Refining a minibinder against a bacterial peroxiredoxin

The starting design is a helical minibinder of 63 residues that lays its first two helices against a bacterial thioredoxin-dependent peroxiredoxin, an enzyme that reduces peroxides.

Target sequence: MSLLQNGQIFPHLEVPGVGGGTISLPDDLAGSFGVVLFYRGSWCPYCNAQLAAYSRASDRFEKLGIKVVALSVDDEATSLALVDKHHLSFPVGHSADADKVAAATGAYTNTDPHHLQSTGFVLAPDARIMTAVYSSGAIGRLVAEDVAGLVEYAKSQS

Starting binder sequence: SNLTDEEYVELLKEDVEQFLDEYRKEPTEENLREIYDFVRFIADHVDEEIGEELEEYVEEALQ

The binder's second helix rests F38 and F41 on the target's Y46 and A49. From the first helix, Y8 lies against the target's A52 and R56, while D15 and F19 cover the target's P45. Salt bridges link the binder's D5 and D47 to the target's R56, and the binder's D15 to the target's K85.

All structures and binding outcomes here are computer predictions, not measurements. Each variant carries one mutation and is compared with the current lead, the best design up to that point. Mutated positions always belong to the binder.

The first variant is I42M, in the second helix, where isoleucine only grazes the target's A49. Predicted binding is much weaker. The model finds no reliable bound arrangement, so contacts cannot explain the loss, though a longer side chain may fit poorly here.

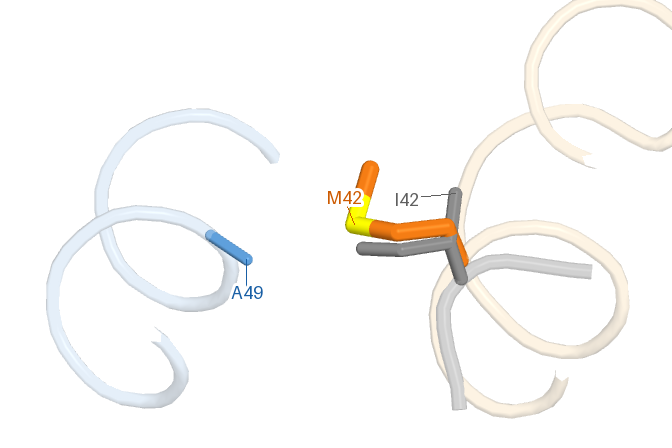
I42M beside the target's A49, with the old side chain gray, the new one orange and target residues blue. Dashes in these pictures mark polar contacts in a single prediction; the text follows the consensus of the predictions, so the two can differ.

Next door, F41L replaces a ring that lies against the target's Y46, A49, R141 and V143. This is expected to reduce affinity sharply. Again no convincing complex emerges, and leucine plausibly covers too little of the patch that the ring spans.

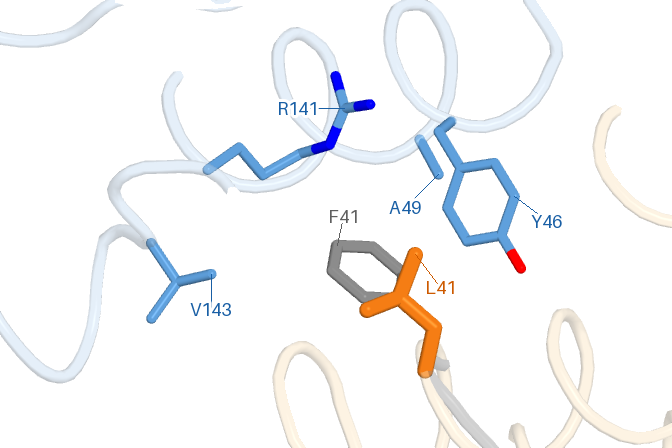
F41L overlaid on the earlier design's pose, with the target's Y46, A49, R141 and V143.

I42V shortens the isoleucine that brushes the target's A49. Predicted binding is stronger, and this variant becomes the current lead. Valine still makes only glancing contact, but the binder's L12 now packs against A49 as well. Removing one carbon may let the helices settle more snugly on the target.

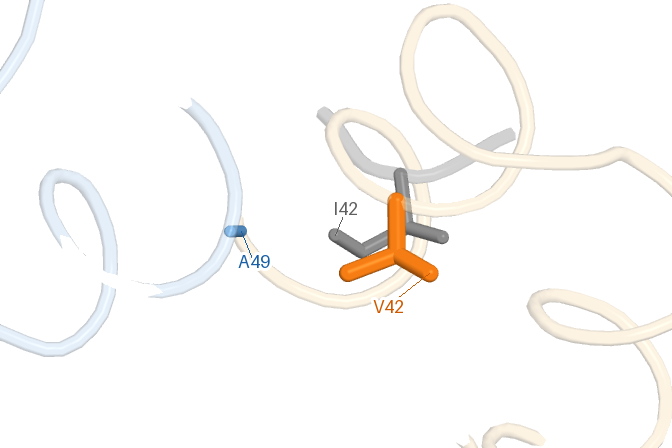
I42V next to the target's A49.

In the loop after the second helix, D47G removes an aspartate that forms a salt bridge with the target's R56. The mutation is expected to enhance affinity, and it joins I42V in the lead. Glycine hardly touches R56, and the binder's F38 loses a backbone hydrogen bond to the target's Y46. In exchange, the binder's Y8 packs against and hydrogen-bonds to the target's S55, and its H45 meets the target's R141. Glycine's backbone freedom may be worth more in this turn than an exposed charge pair.

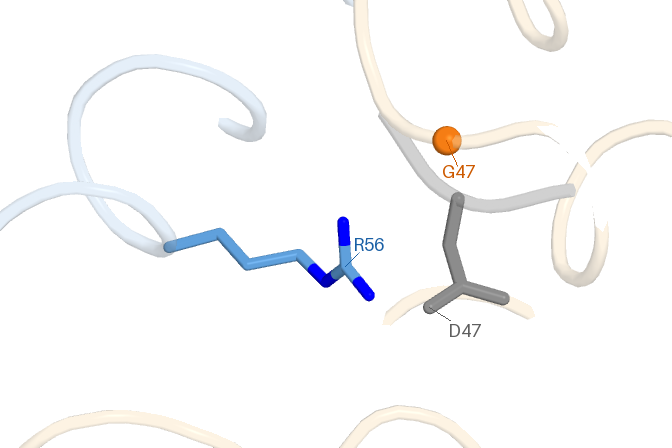
D47G beside the target's R56.

E34P puts proline in the second helix, at a glutamate that has only marginal contact with the target's Y46. Predicted binding falls steeply. Proline is just as peripheral, while the binder's Y8 stops packing on the target's S55 and its N2 gains hydrogen bonds to S55 and S58. Since proline cannot donate a backbone hydrogen bond, it may distort the helix that carries F38 and F41.

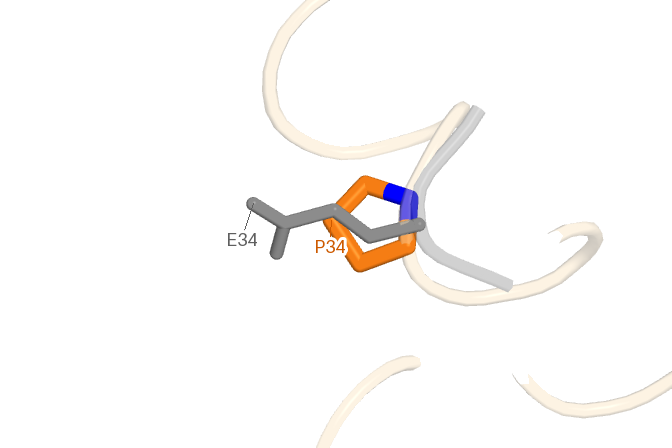
E34P, with no target residue near enough to be drawn.

F41M tries a flexible chain in place of the ring, which in the current lead contacts the target's Y46, A49 and R141. The result is much weaker predicted binding. Methionine keeps Y46 and A49 but trades R141 for Q50, and the binder's Y8 and V46 lose packing with the target's S55 and A53, respectively. A flat aromatic face seems to offer something that hydrophobicity alone does not.

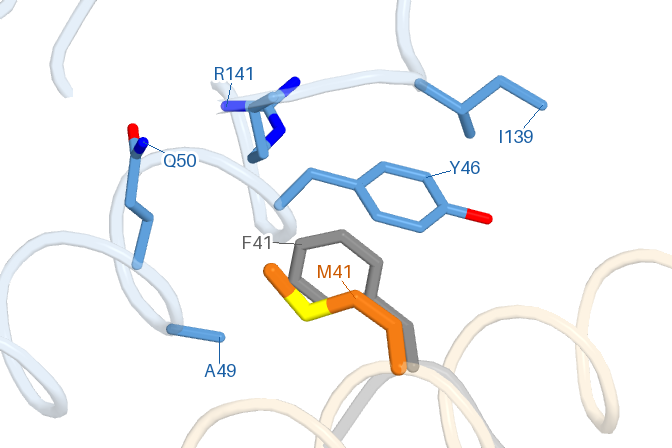
F41M among the target's Y46, A49, Q50, I139 and R141.

Near the binder's N-terminus, L3N changes a leucine that leans on the target's H86 and H87. Predicted binding is essentially unchanged, so the lead keeps leucine. Asparagine hydrogen-bonds to H87 and the backbone of H86. The binder's S1 and N2 also gain contacts, while its H45 loses the target's R141. At this edge, polar and nonpolar contacts appear to be roughly interchangeable.

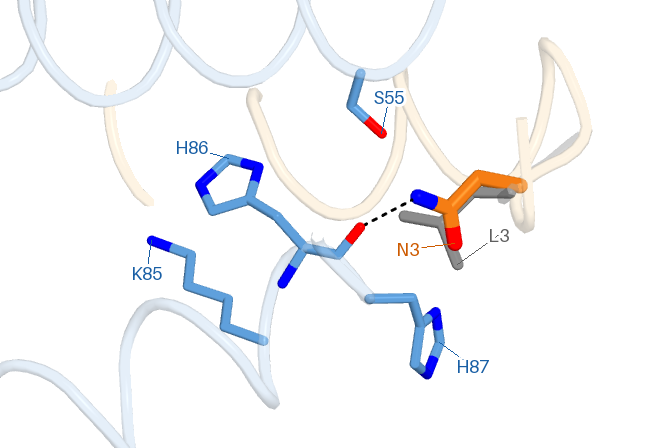
L3N with the target's S55, K85, H86 and H87.

V46A trims a second-helix valine that packs against the target's A49 and A53 and makes a backbone hydrogen bond to R56. A large drop in affinity is expected. Alanine only skims R56, and the binder's Y8 shifts toward the target's A53, giving up its hydrogen bonds to S55 and R56. Valine probably fills just the space needed to keep its neighbors in position.

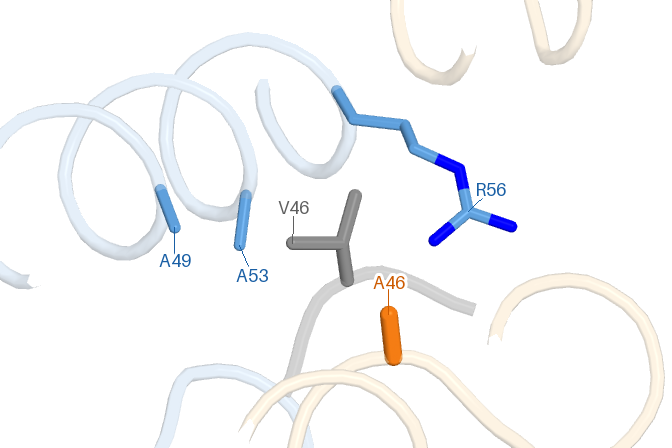
V46A near the target's A49, A53 and R56.

V42K introduces a long, charged side chain where valine lightly touches the target's A49. Predicted binding is far weaker, and the model cannot place the binder with confidence. Taken with methionine, isoleucine and valine, this suggests a cramped site that prefers a small hydrophobic residue.

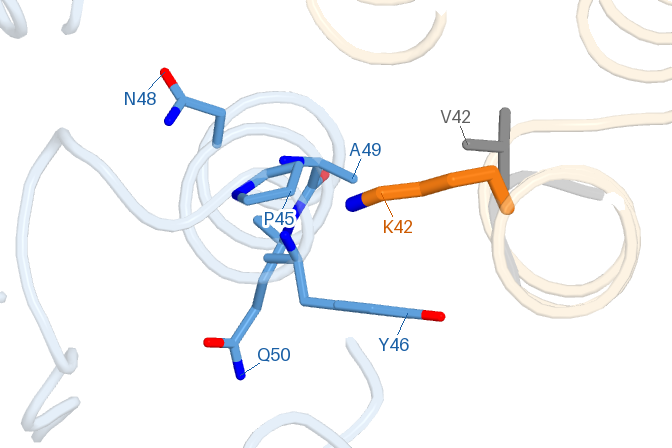
V42K overlaid on the earlier design's pose, with the target's P45, Y46, N48, A49 and Q50.

G47V adds a branched side chain to the loop glycine, which scarcely reaches the target's R56. This is expected to reduce affinity greatly. Valine makes no more contact than glycine. The binder's Y8 loses its packing on the target's S55 and its hydrogen bond to R56, and the binder's H45 leaves R141. Like the aspartate comparison, this points to a turn that benefits from glycine's flexibility.

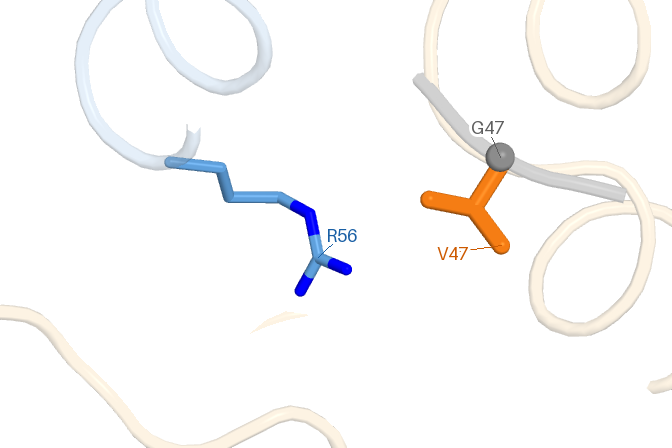
G47V beside the target's R56.

In the third helix, I50T alters an isoleucine that rests against the target's R56. Predicted binding weakens substantially. Threonine has no lasting contact with the target, and the binder's Y8 loses its hydrogen bonds to S55 and R56. Isoleucine may support the arginine's aliphatic stem in a way that the smaller, more polar threonine cannot.

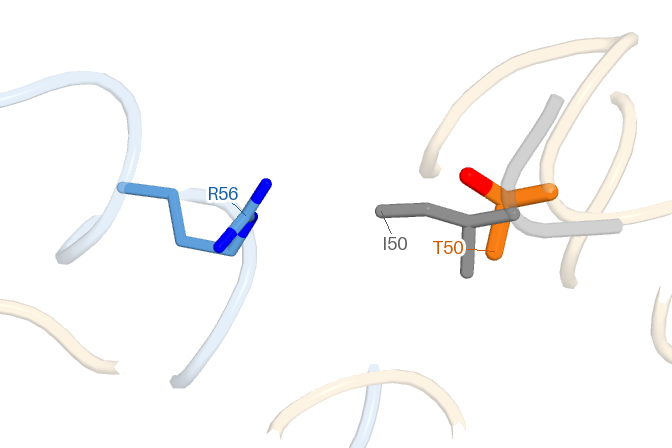
I50T near the target's R56.

I50L keeps the size and hydrophobicity of that isoleucine against the target's R56 but moves its branch. Predicted binding is weaker, though by less than with threonine. Leucine still packs on R56, and the binder's N2 gains a hydrogen bond to the target's S58. These contacts do not explain the decline, which may reflect a subtler difference in shape.

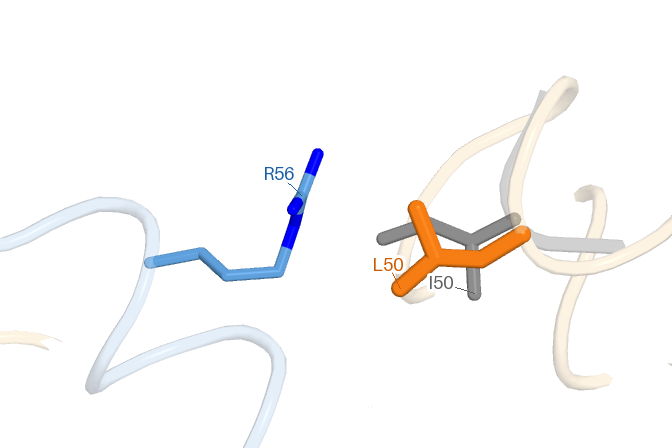
I50L against the target's R56.

F41V puts a short, branched residue where phenylalanine spans the target's Y46, A49 and R141. Affinity is expected to be much lower. Of these, valine retains only Y46, and the binder's Y8 also loses packing on the target's S55. Once more, an aliphatic side chain seems unable to fill the ring's place.

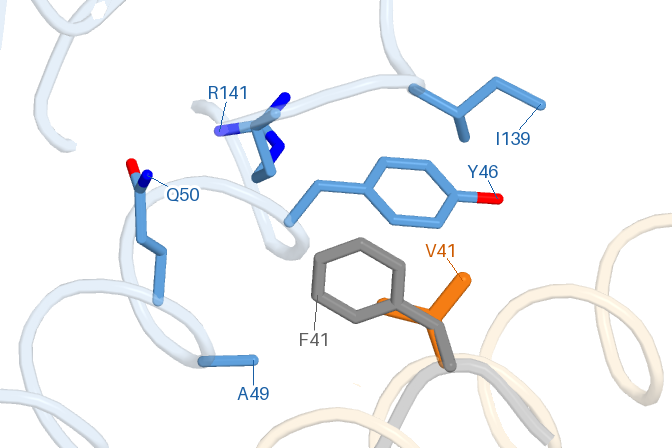
F41V with the target's Y46, A49, Q50, I139 and R141.

I50D places a negative charge where isoleucine packs on the target's R56. The variant shows weaker predicted binding. Aspartate does form a salt bridge with R56, but the binder's V46 loses its backbone hydrogen bond to that arginine, and the binder's Y8 parts from the target's S55. The charge pair may soften the loss relative to threonine without replacing isoleucine's fit.

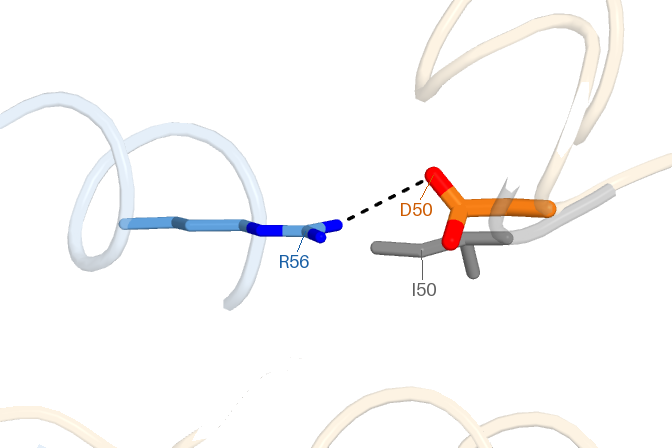
I50D beside the target's R56.

In the first helix, L11I changes a leucine that lies against the target's K85 and H86. Predicted binding is stronger, and the lead now carries L11I, I42V and D47G. Isoleucine keeps the same partners, but new interactions appear along the helix: E14 forms a salt bridge with the target's K85, D15 hydrogen-bonds to the target's N48, and Q18 to the backbone of the target's W43. The binder's Y8 and H45 give up packing on S55 and R141, respectively. The altered branching probably reseats the helix so that its polar residues find partners.

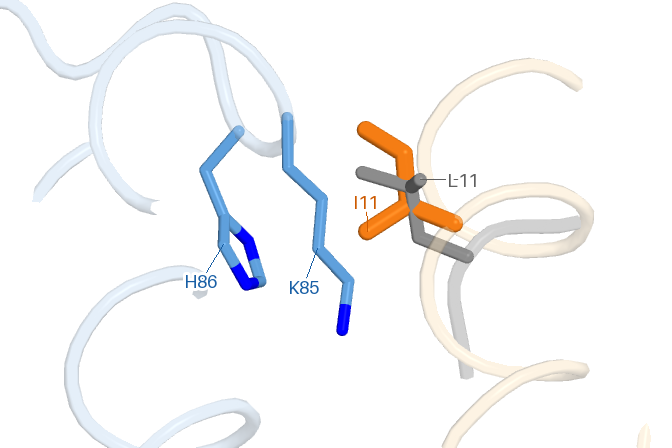
L11I against the target's K85 and H86.

F38R replaces a second-helix ring that covers the target's P45, Y46 and A49, at a position that also makes a backbone hydrogen bond to Y46. The mutation is expected to reduce affinity severely. No dependable binding mode is found, most likely because this largely nonpolar patch offers little to a charged group.

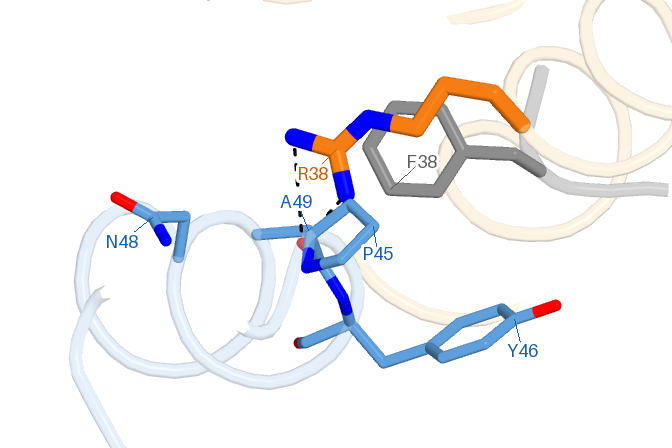
F38R with the target's P45, Y46, N48 and A49.

V46F enlarges the valine that packs on the target's A49 and hydrogen-bonds through its backbone to R56. Predicted binding is considerably weaker. The ring keeps these interactions and adds packing on A52, A53 and R56, but the binder's I11 loses the target's K85 and its D15 loses N48. The extra bulk may lever the first helix away. With alanine also disfavored, the site appears to need a medium-sized residue.

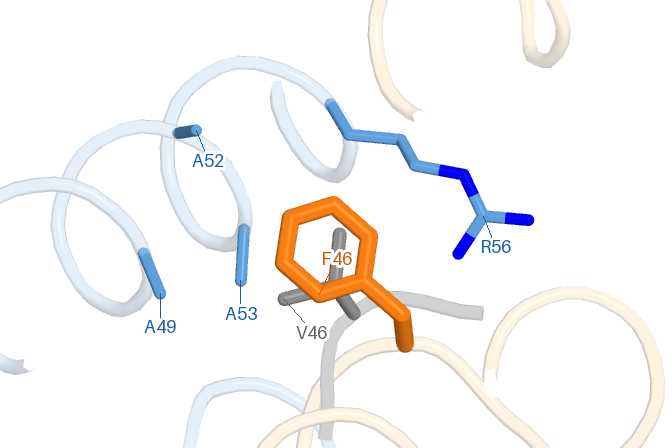
V46F among the target's A49, A52, A53 and R56.

F41L is now tried in the current lead, where the ring still contacts the target's Y46, A49 and R141. Predicted binding is weaker, though the penalty is milder than before. This time a complex is modelled, with leucine reaching only Y46. The binder's Q18 loses packing on the target's P45, and its F38 loses the backbone hydrogen bond to Y46. The mutations acquired since may cushion the change, but the ring remains preferred.

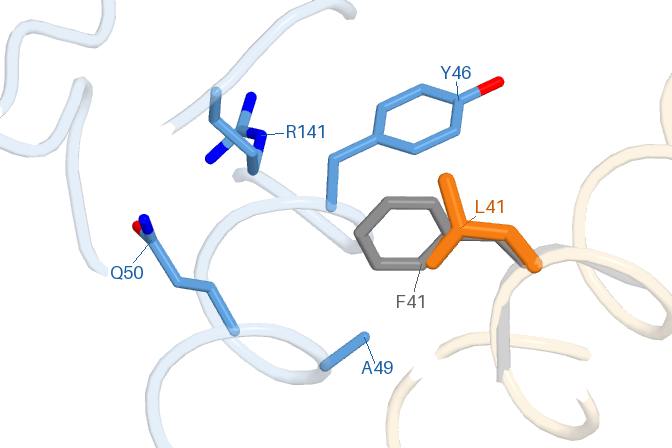
F41L with the target's Y46, A49, Q50 and R141.

Y8F removes the hydroxyl from a first-helix tyrosine that packs on the target's A52 and R56 and hydrogen-bonds to the R56 backbone. Affinity is expected to drop markedly. Phenylalanine preserves the packing but not the hydrogen bond. Farther along, the binder's E14 loses its salt bridge to the target's K85, and D15 loses its packing on P45 and its hydrogen bond to N48. The hydroxyl appears to help hold the whole helix in register.

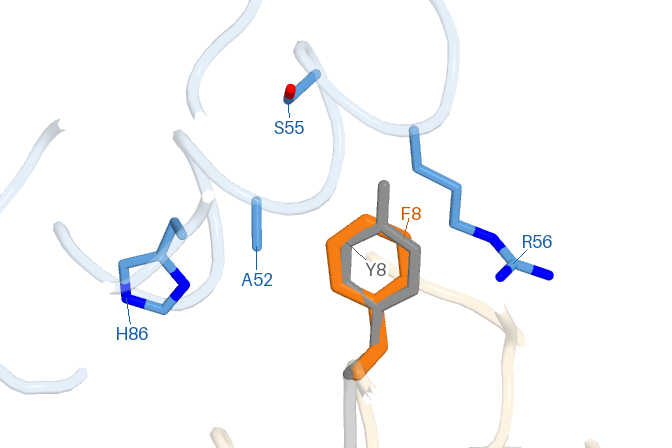
Y8F with the target's A52, S55, R56 and H86.

The best design overall combines L11I, I42V and D47G. Its predicted binding is much stronger than that of the starting design, and its interface is modelled with confidence.

Final binder sequence: SNLTDEEYVEILKEDVEQFLDEYRKEPTEENLREIYDFVRFVADHVGEEIGEELEEYVEEALQ

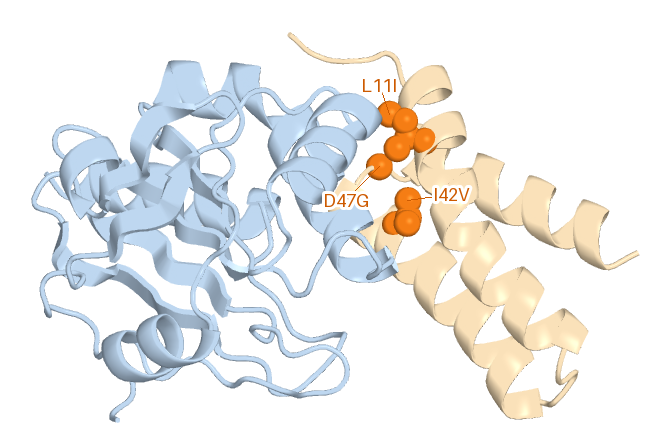
The whole final complex, with the target pale blue, the binder pale orange and the side chains that differ from the start shown as orange spheres.

For this target, the predictions favor aromatic cover over its P45, Y46 and A49, supplied by phenylalanines at binder positions 38 and 41. They favor tyrosine at 8, with its hydroxyl available to the target's backbone, a medium-sized valine at 46, and isoleucine at 50 against the target's R56. Isoleucine at 11 suits the target's K85 and H86, and accompanies polar links from the binder's E14, D15 and Q18 to K85, N48 and W43. Positions that scarcely touch the target matter too: a small valine is preferred at 42 and glycine at 47, whereas position 3 accepts leucine or asparagine.

The predictions argue against long side chains at 42, aliphatic replacements at 41, arginine at 38, proline at 34, and either shrinking or enlarging 46. They also discourage acidic residues at 47 or 50, even though these pair with the target's R56. A new contact seems to help only when the rest of the binder stays well seated.